# Designing a minibinder against an archaeal 4VR domain protein

The surface this binder covers is mostly beta strand, with small hydrophobic side chains bordered by charged ones. It belongs to a 4-vinyl reductase (4VR) domain-containing protein from a Candidatus Woesearchaeota archaeon, and the sequence shown may be one domain of that protein. All structures and binding outcomes here are computed, not measured.

Target sequence: MLSAFLKKLLFARQLFMTDGKIEILGKKQIMLPSDIVVALQSLDEKRYYSVVKEGIHSNLTDYAKRIGATNEGMLKVTEEIFETFGLGKPEIIVLDQKKKSAVVRFHAPPIAEACMENKFKECILLPAALAGMFSFLFNKDVDCASVACNTKGALCEYVVK

Starting binder, 73 residues: GYEELIDEEFEKFVRENDLDEIDLYVVIFARDFMKQKLREAKSEEERREVFEEFLRFLRNYGEFLRKVKAKEN

Here is the predicted structure of the unmutated complex.
């Protein structure tokens, strides 16, 4: 079953899967198991964080240009992209546009299981992706810290400033 | 007990740091999250681990706030 967002992309010819290629909103994609993507953080966590943050920011910039949306108008689309790409469904608990800060919660994010399998104390992927997302949305370099994460249940909360 | 120690460290952190409204929400949430984990713990070792996790959070969040402040200047 496809989400309403994915159906919309298919209908608008913004999702292609043919000839061994995957393309969403004009950007080429690859599908990898989440445990592979998460495990890469063990090579260099600081480098992993910055690469993911910068990559998310850059890709959202391109998506906004393709859609013709402002950075601020991209909030809902970005939430759909996170969900579509398997990063989880973000729930914005607090959004302060004046101070350029936010609190974001995830319920049962797929990345939590991958982190448990690799026995990481902290998963870097989500904080890095959120930092990129909100740096784009706020048009200001912000970072993200983990507040709490219970991989069992699985509630993860992050702060962006 | 460990709940009292968590409250003591929470109050110390709030006194020693310049917390805005979001920061206070974040640290309160973490405090309550850890207290819930204490109530679910089945051994003294698990309770100690929860307390150590809270201390780790406070240290890490303090460092995060210092980096945020440095970027604003």
């Amino acid at each position: 079953m496809l989400s309403a967002f994915l159906k919309k992309l298919l209908f608008a010819r913004q999702l292609f899967m043919t000839d061994g290629k995957i393309e969403i909103l004009g950007k080429k994609q690859i599908m990898l198991p989440s445990d592979i993507v998460v495990a890469l953080q063990s090579l260099d966590e600081k480098r992993y964080y910055s690469v993911v943050k910068e990559g998310i920011h850059s890709n959202l910039t391109d998506y906004a240009k393709r859609i013709g949306a402002t950075n601020e108008g991209m909030l809902k689309v970005t939430e759909e992209i996170f969900e579509t790409f398997g990063l989880g469904k973000p729930e914005i608990i607090v959004l302060d546009q004046k101070k350029k800060s936010a609190v974001v919660r995830f319920h049962a994010p797929p990345i939590a299981e991958a982190c448990m399998e690799n026995k990481f104390k902290e998963c870097i992927l989500l904080p890095a992706a959120l930092a990129g997302m909100f740096s784009f949305l706020f048009n200001k370099d912000v970072d993200c810290a983990s507040v709490a994460c219970n991989t069992k249940g699985a509630l993860c909360e992050y702060v962006v400033k | 007990g460990y709940e009292e120690l968590i409250d003591e460290e929470f109050e110390k952190f709030v006194r020693e740091n310049d917390l805005d409204e979001i920061d206070l929400y974040v640290v309160i949430f973490a405090r309550d999250f850890m207290k819930q984990k204490l109530r679910e713990a089945k051994s003294e070792e698990e309770r100690r681990e929860v307390f150590e996790e809270f201390l780790r959070f406070l240290r890490n969040y303090g460092e995060f706030l210092r980096k945020v402040k440095a970027k604003e200047n």

The binder lays its second and third helices across the target's strands. Each trial alters the parent sequence, meaning the best design so far, and is compared with it.

## Trial 1

Q: What does Val26Ala do in the binder's second helix?

A: It is predicted to improve binding, and it enters the parent sequence. Valine touches the target's Val147 and Val159, whereas alanine keeps only Val147. The binder's Ile22 trades Ser101 for Val159, and its Tyr25 gains a hydrogen bond to the target's Glu157. The smaller side chain may let the helix settle more comfortably against the strands.

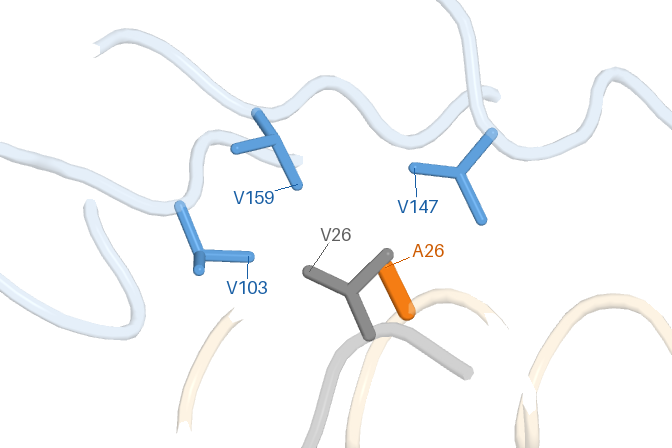
Val26Ala is shown beside Val103, Val147 and Val159, with the old side chain gray, the new one orange and target residues blue. Dashes in these pictures mark polar contacts in a single prediction; the text counts only contacts that most of the models share.

## Trial 2

Q: How does Phe29Tyr/Phe64Asn fare?

A: Predicted binding is far weaker, and the parent sequence stays. The binder's Phe29 had rested on the target's Val147, Ala148 and Glu157, while Phe64, in the third helix, spanned Asp143, Cys144, Ala145, Val159 and Lys161. The variant cannot be placed reliably. Replacing that broad ring with a small polar amide is a plausible cause, though the tyrosine may contribute.

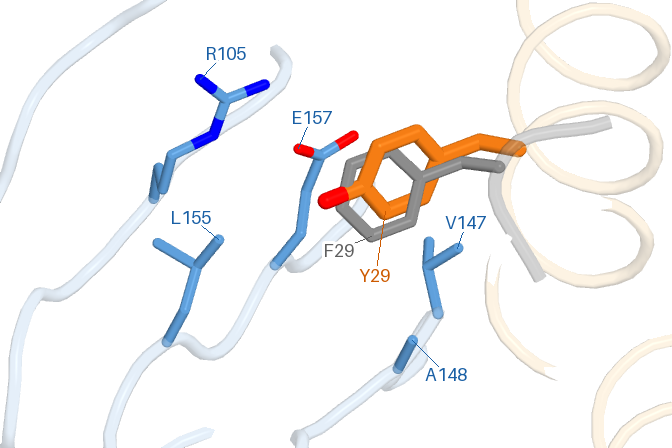
Phe29Tyr is shown with the target's Arg105, Val147, Ala148, Leu155 and Glu157.

## Trial 3

Q: What follows from Phe29Met/Asn60Leu?

A: Predicted binding is about the same, so neither substitution is kept. Methionine only grazes the target's Val147 and Glu157. In the third helix, leucine still meets the target's Glu122 but cannot make asparagine's hydrogen bond. The binder's Tyr25 loses its bond to Arg105, while its Arg56 moves away from the target's like-charged Lys121. These changes may be minor or may offset each other.

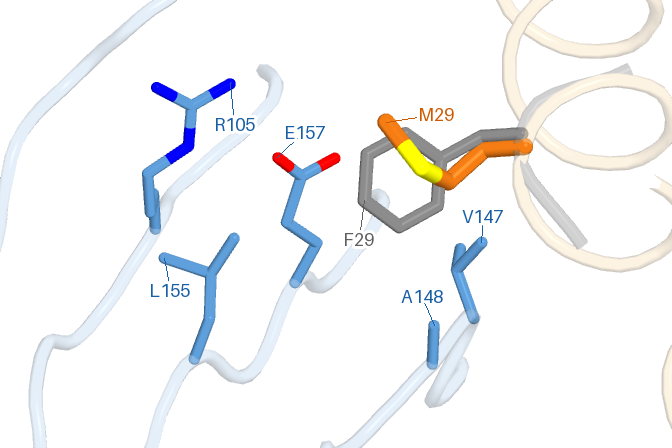
Phe29Met appears among the target's Arg105, Val147, Ala148, Leu155 and Glu157.

## Trial 4

Q: What is the effect of Tyr61Ile in the third helix?

A: It brings a large predicted loss and is dropped. Tyrosine lies against the target's Ala145 and Val159, but isoleucine meets Val147 instead. The binder's Ile22 also loses Val159, and its Tyr25 loses Glu157. A shorter, branched side chain seems unable to fill the ring's place, even though it is hydrophobic.

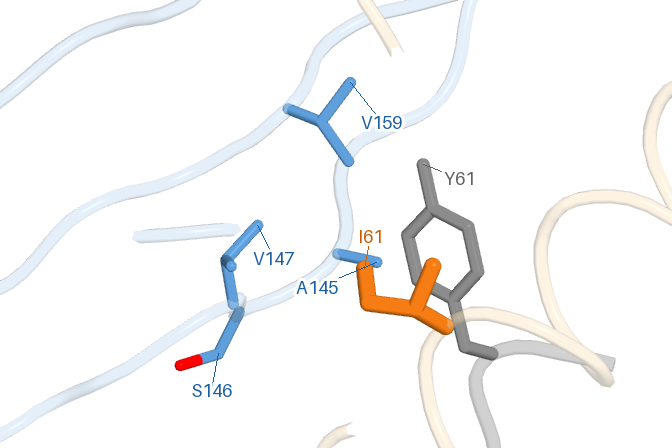
Tyr61Ile is drawn with the target's Ala145, Ser146, Val147 and Val159.

## Trial 5

Q: What happens with Tyr61Ser?

A: The variant scores far below the parent sequence, which is retained. Serine makes no lasting contact with the target, giving up Ala145 and Val159, and the binder's Phe64 also leaves Val159. Together with the isoleucine result, this suggests that position 61 needs the reach and breadth of a ring.

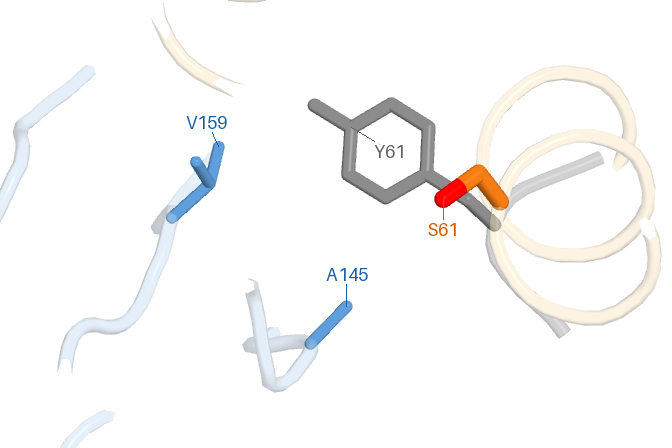
Tyr61Ser is shown beside the target's Ala145 and Val159.

## Trial 6

Q: How does Phe29Tyr/Phe57Ala compare?

A: Predicted binding is much weaker, and the pair is set aside. Tyr29 keeps the target's Ala148 and Glu157 but exchanges Val147 for Leu155. In the third helix, Ala57 scarcely reaches Val147, which phenylalanine had covered. The binder's Ala30 and Tyr61 now meet that valine, and Tyr61 leaves Ala145. Taking both rings off Val147 may upset the fit, although neither substitution is tested alone.

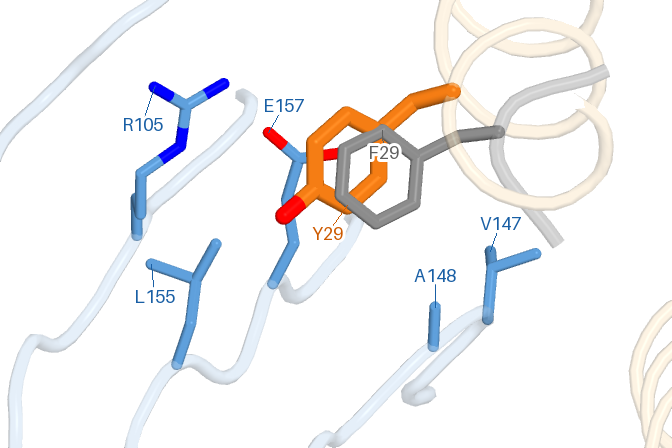
Phe29Tyr is drawn near the target's Arg105, Val147, Ala148, Leu155 and Glu157.

## Trial 7

Q: What comes of Tyr25Leu/Ala30Gln in the second helix?

A: The pair is predicted to impair binding severely and is not kept. Tyr25 had hydrogen-bonded to the target's Arg105 and Glu157, and Ala30 had brushed Val147. No dependable binding arrangement emerges for the variant. Leucine offers nothing polar to those charged residues, which may matter, but its effect cannot be separated from glutamine's.

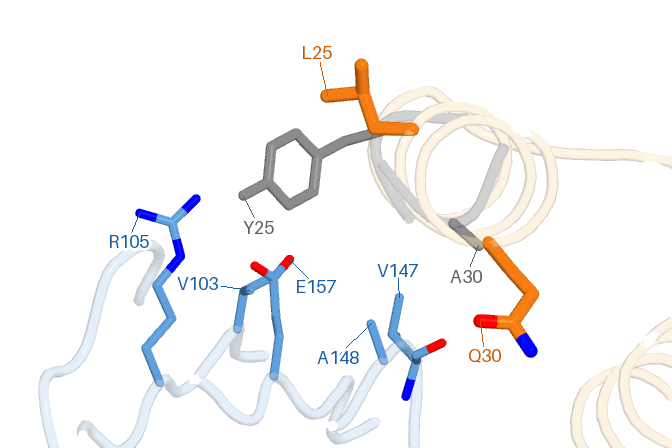
Tyr25Leu/Ala30Gln is shown with the target's Val103, Arg105, Val147, Ala148 and Glu157.

## Trial 8

Q: Where does Tyr25Ile/Ala26Val leave the design?

A: It scores far below the parent sequence, so Tyr25 and Ala26 remain. The binder's position on the target becomes uncertain. Isoleucine cannot make tyrosine's hydrogen bonds to the target's Arg105 and Glu157, and valine restores the bulk beside Val147 that scored lower in trial 1. Both could contribute.

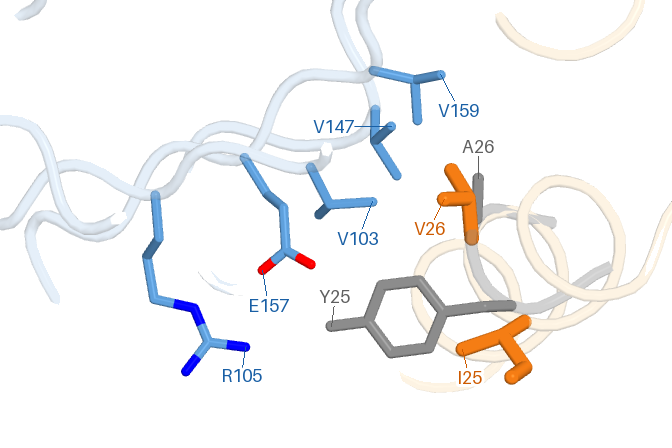
Tyr25Ile/Ala26Val is laid onto the earlier design's pose, beside the target's Val103, Arg105, Val147, Glu157 and Val159.

## Trial 9

Q: What does Phe64Asn/Val68Ile do in the third helix?

A: The result is a large predicted loss, and the parent sequence stands. Phe64 had covered the target from Asp143 to Ala145, along with Val159 and Lys161, and Val68 had leaned on Lys161. The model finds no convincing placement. Both variants carrying Asn64 behave this way, which points toward the missing ring without isolating it.

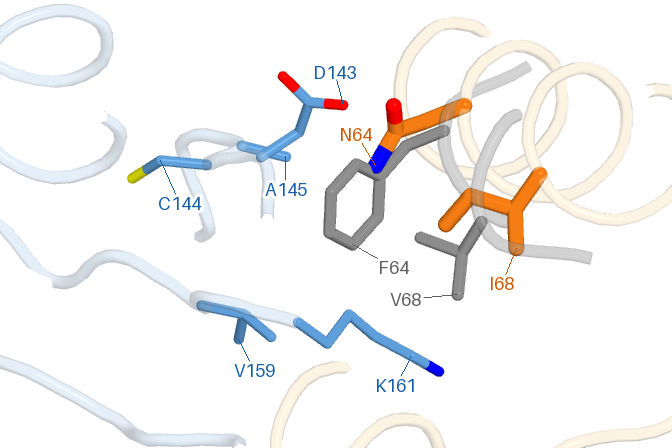
Phe64Asn/Val68Ile appears with the target's Asp143, Cys144, Ala145, Val159 and Lys161.

## Trial 10

Q: How does Phe29Leu/Ala30Leu turn out?

A: Predicted binding is far weaker, and neither leucine is adopted. Leu29 retains the target's Glu157 but loses Val147 and Ala148, while Leu30 presses on Val147. The binder's Tyr25 loses Glu157, and its Phe64 loses Val159. Since methionine at position 29 is tolerated in trial 3, the missing ring alone may not explain this; the paired leucines may shift the helix.

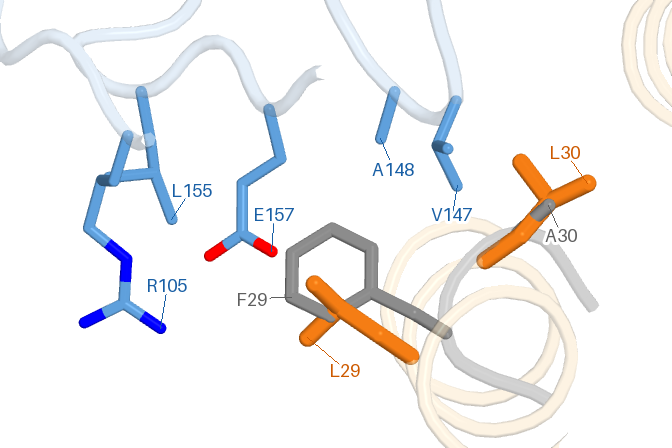
Phe29Leu/Ala30Leu is drawn among the target's Arg105, Val147, Ala148, Leu155 and Glu157.

## Trial 11

Q: What is the outcome of Arg56Ile/Lys71Ile in the third helix?

A: It is predicted to impair binding, so it is discarded. Ile56 removes a like-charge encounter with the target's Lys121 but makes no stable contact of its own. Lys71 had formed a salt bridge with the target's Asp143 and a hydrogen bond to the backbone of Asp141, whereas isoleucine only skims Asp143. The binder's Lys67 also leaves Asp143. Losing these links probably outweighs any relief from repulsion.

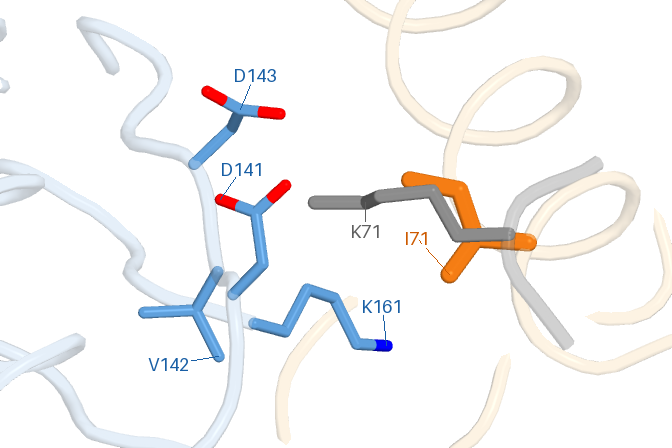
Lys71Ile is shown with the target's Asp141, Val142, Asp143 and Lys161.

## Trial 12

Q: What happens with Tyr25Arg/Met34Gln in the second helix?

A: Predicted binding is stronger, and both substitutions join the parent sequence. Arg25 gives up tyrosine's hydrogen bonds to the target's Arg105 and Glu157 and sits near the like-charged Arg105. Position 34 has no persistent target contact before or after. The binder's Asp23 does nestle against the target's Lys161, but the contacts do not readily explain the gain, and neither substitution can take sole credit.

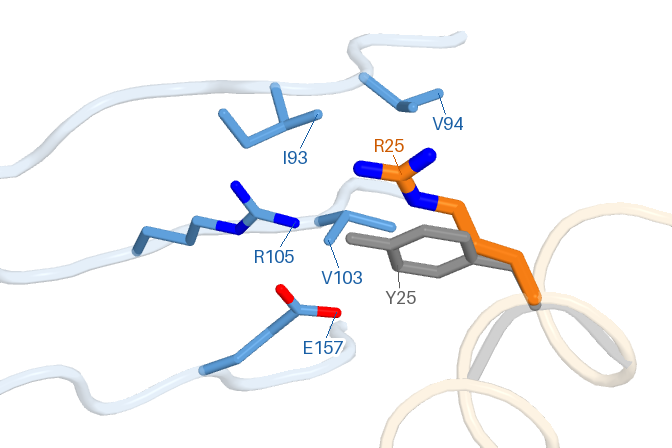
Tyr25Arg is drawn beside the target's Ile93, Val94, Val103, Arg105 and Glu157.

## Trial 13

Q: How does Asp23Ser/Ala26Leu fare in the second helix?

A: It gives a large predicted loss, leaving the parent sequence unchanged. Asp23 had formed a salt bridge with the target's Lys161, and Ala26 had sat against Val147. The variant has no well-defined position on the target. Serine removes the charge, and leucine may crowd a spot where even valine scores below alanine.

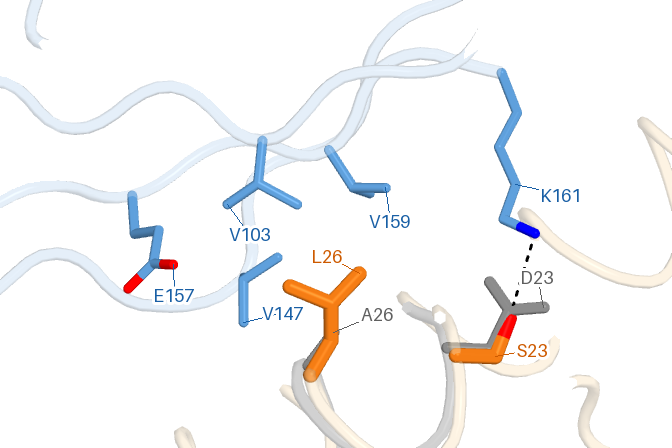
Asp23Ser/Ala26Leu is shown with the target's Val103, Val147, Glu157, Val159 and Lys161.

## Trial 14

Q: What follows from Phe57Tyr/Lys71Val?

A: This variant scores far below the parent sequence and is not carried forward. Tyr57 still rests on the target's Val147. Val71 escapes the target's like-charged Lys53 but loses the salt bridge to Asp143, and the binder's Lys67 and Phe64 lose Asp143 and Val159, respectively. As in trial 11, removing the lysine seems to loosen this end of the helix, though tyrosine's added hydroxyl could also be costly.

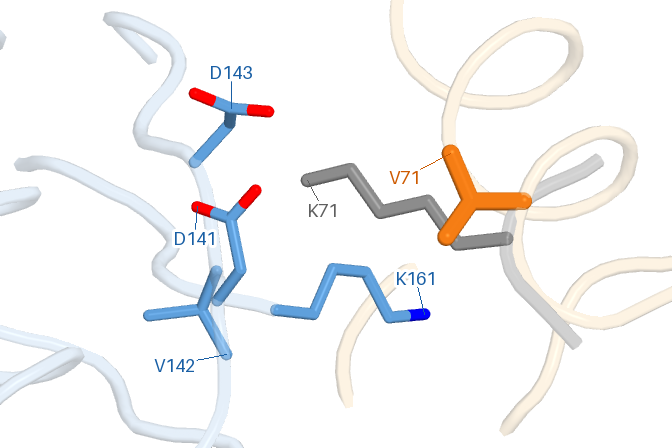
Lys71Val appears beside the target's Asp141, Val142, Asp143 and Lys161.

## Trial 15

Q: What is the effect of Ile22Gln/Phe33Tyr in the second helix?

A: Predicted binding is weaker, so the parent sequence is kept. Ile22 touches the target's Val94, Val103 and Val159, but glutamine retains only Val103. Tyr33 stays against Ala148 and Asn150 and adds a hydrogen bond to the backbone of Cys149. That bond may be too little to offset a polar side chain among the valines.

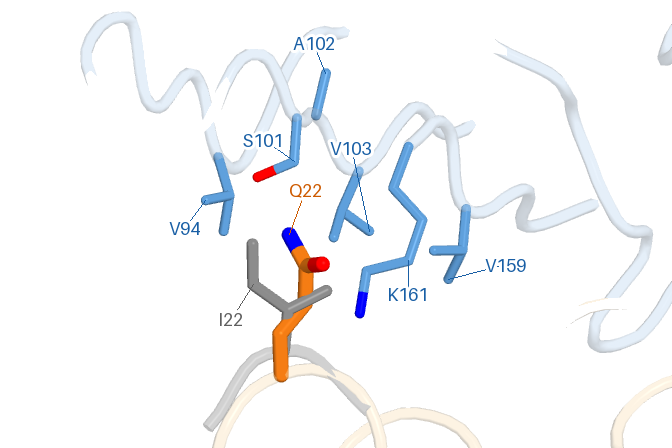
Ile22Gln is drawn with the target's Val94, Ser101, Ala102, Val103, Val159 and Lys161.

## Trial 16

Q: What does Ala30Arg/Glu40Arg do in the second helix?

A: It yields a predicted gain, and both substitutions are kept. Where alanine only brushed the target's Val147, Arg30 lies along Val147 and Ala148 and hydrogen-bonds to the backbone of Val147. Position 40 has no lasting target contact in either form. Arginine's long stem and polar tip plausibly suit this strand in a way that the glutamine and leucine tried earlier may not, although all three come with a second substitution.

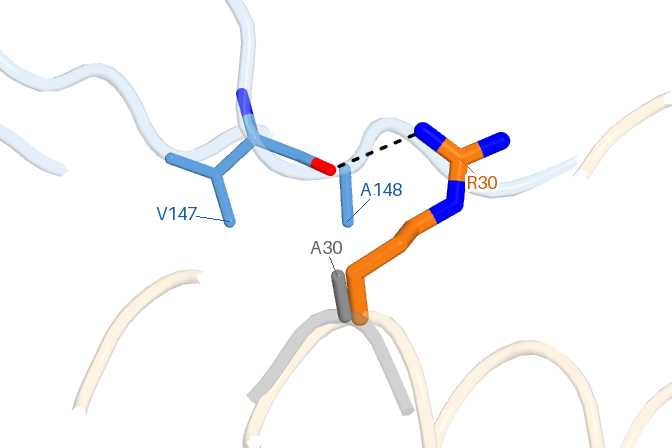
Ala30Arg is shown against the target's Val147 and Ala148.

## The final design

The best design carries Tyr25Arg/Val26Ala/Ala30Arg/Met34Gln/Glu40Arg. It scores far above the starting binder, and its interface is predicted with confidence. In this model, the binder's Arg25 also forms a salt bridge with the target's Glu157.

Final sequence: GYEELIDEEFEKFVRENDLDEIDLRAVIFRRDFQKQKLRRAKSEEERREVFEEFLRFLRNYGEFLRKVKAKEN

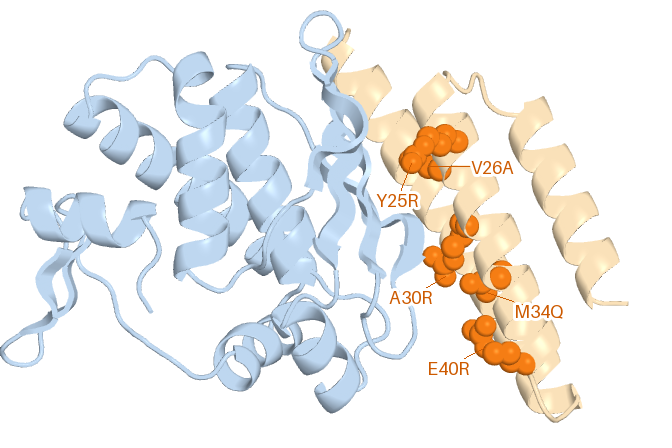
The whole final complex shows the target in pale blue and the binder in pale orange, with side chains that differ from the start as orange spheres.

## What this target wants from a binder

The predictions favor hydrophobic cover for the target's Ala145, Val147 and Val159, supplied by the binder's Phe57, Tyr61 and Phe64, with Ile22 nearby on Val103. The clearest evidence, from single substitutions, supports a ring at binder position 61 and a small residue at 26. Phe29 and Phe33 extend the cover over the target's Ala148, although methionine at 29 is tolerated in one pairing.

Around this patch, the predictions favor charged partners: the binder's Asp20 and Asp23 for the target's Lys161, Lys67 and Lys71 for Asp143, and Arg25 for Glu157. A long hydrogen-bond donor such as Arg30 appears to suit the backbone of Val147.

They disfavor shrinking the rings at binder positions 57, 61 and 64, adding bulk at 26, making 22 polar, removing the charge at 23, and putting aliphatic side chains at 25 or 71. Apart from positions 26 and 61, these cautions rest on paired substitutions and are less certain.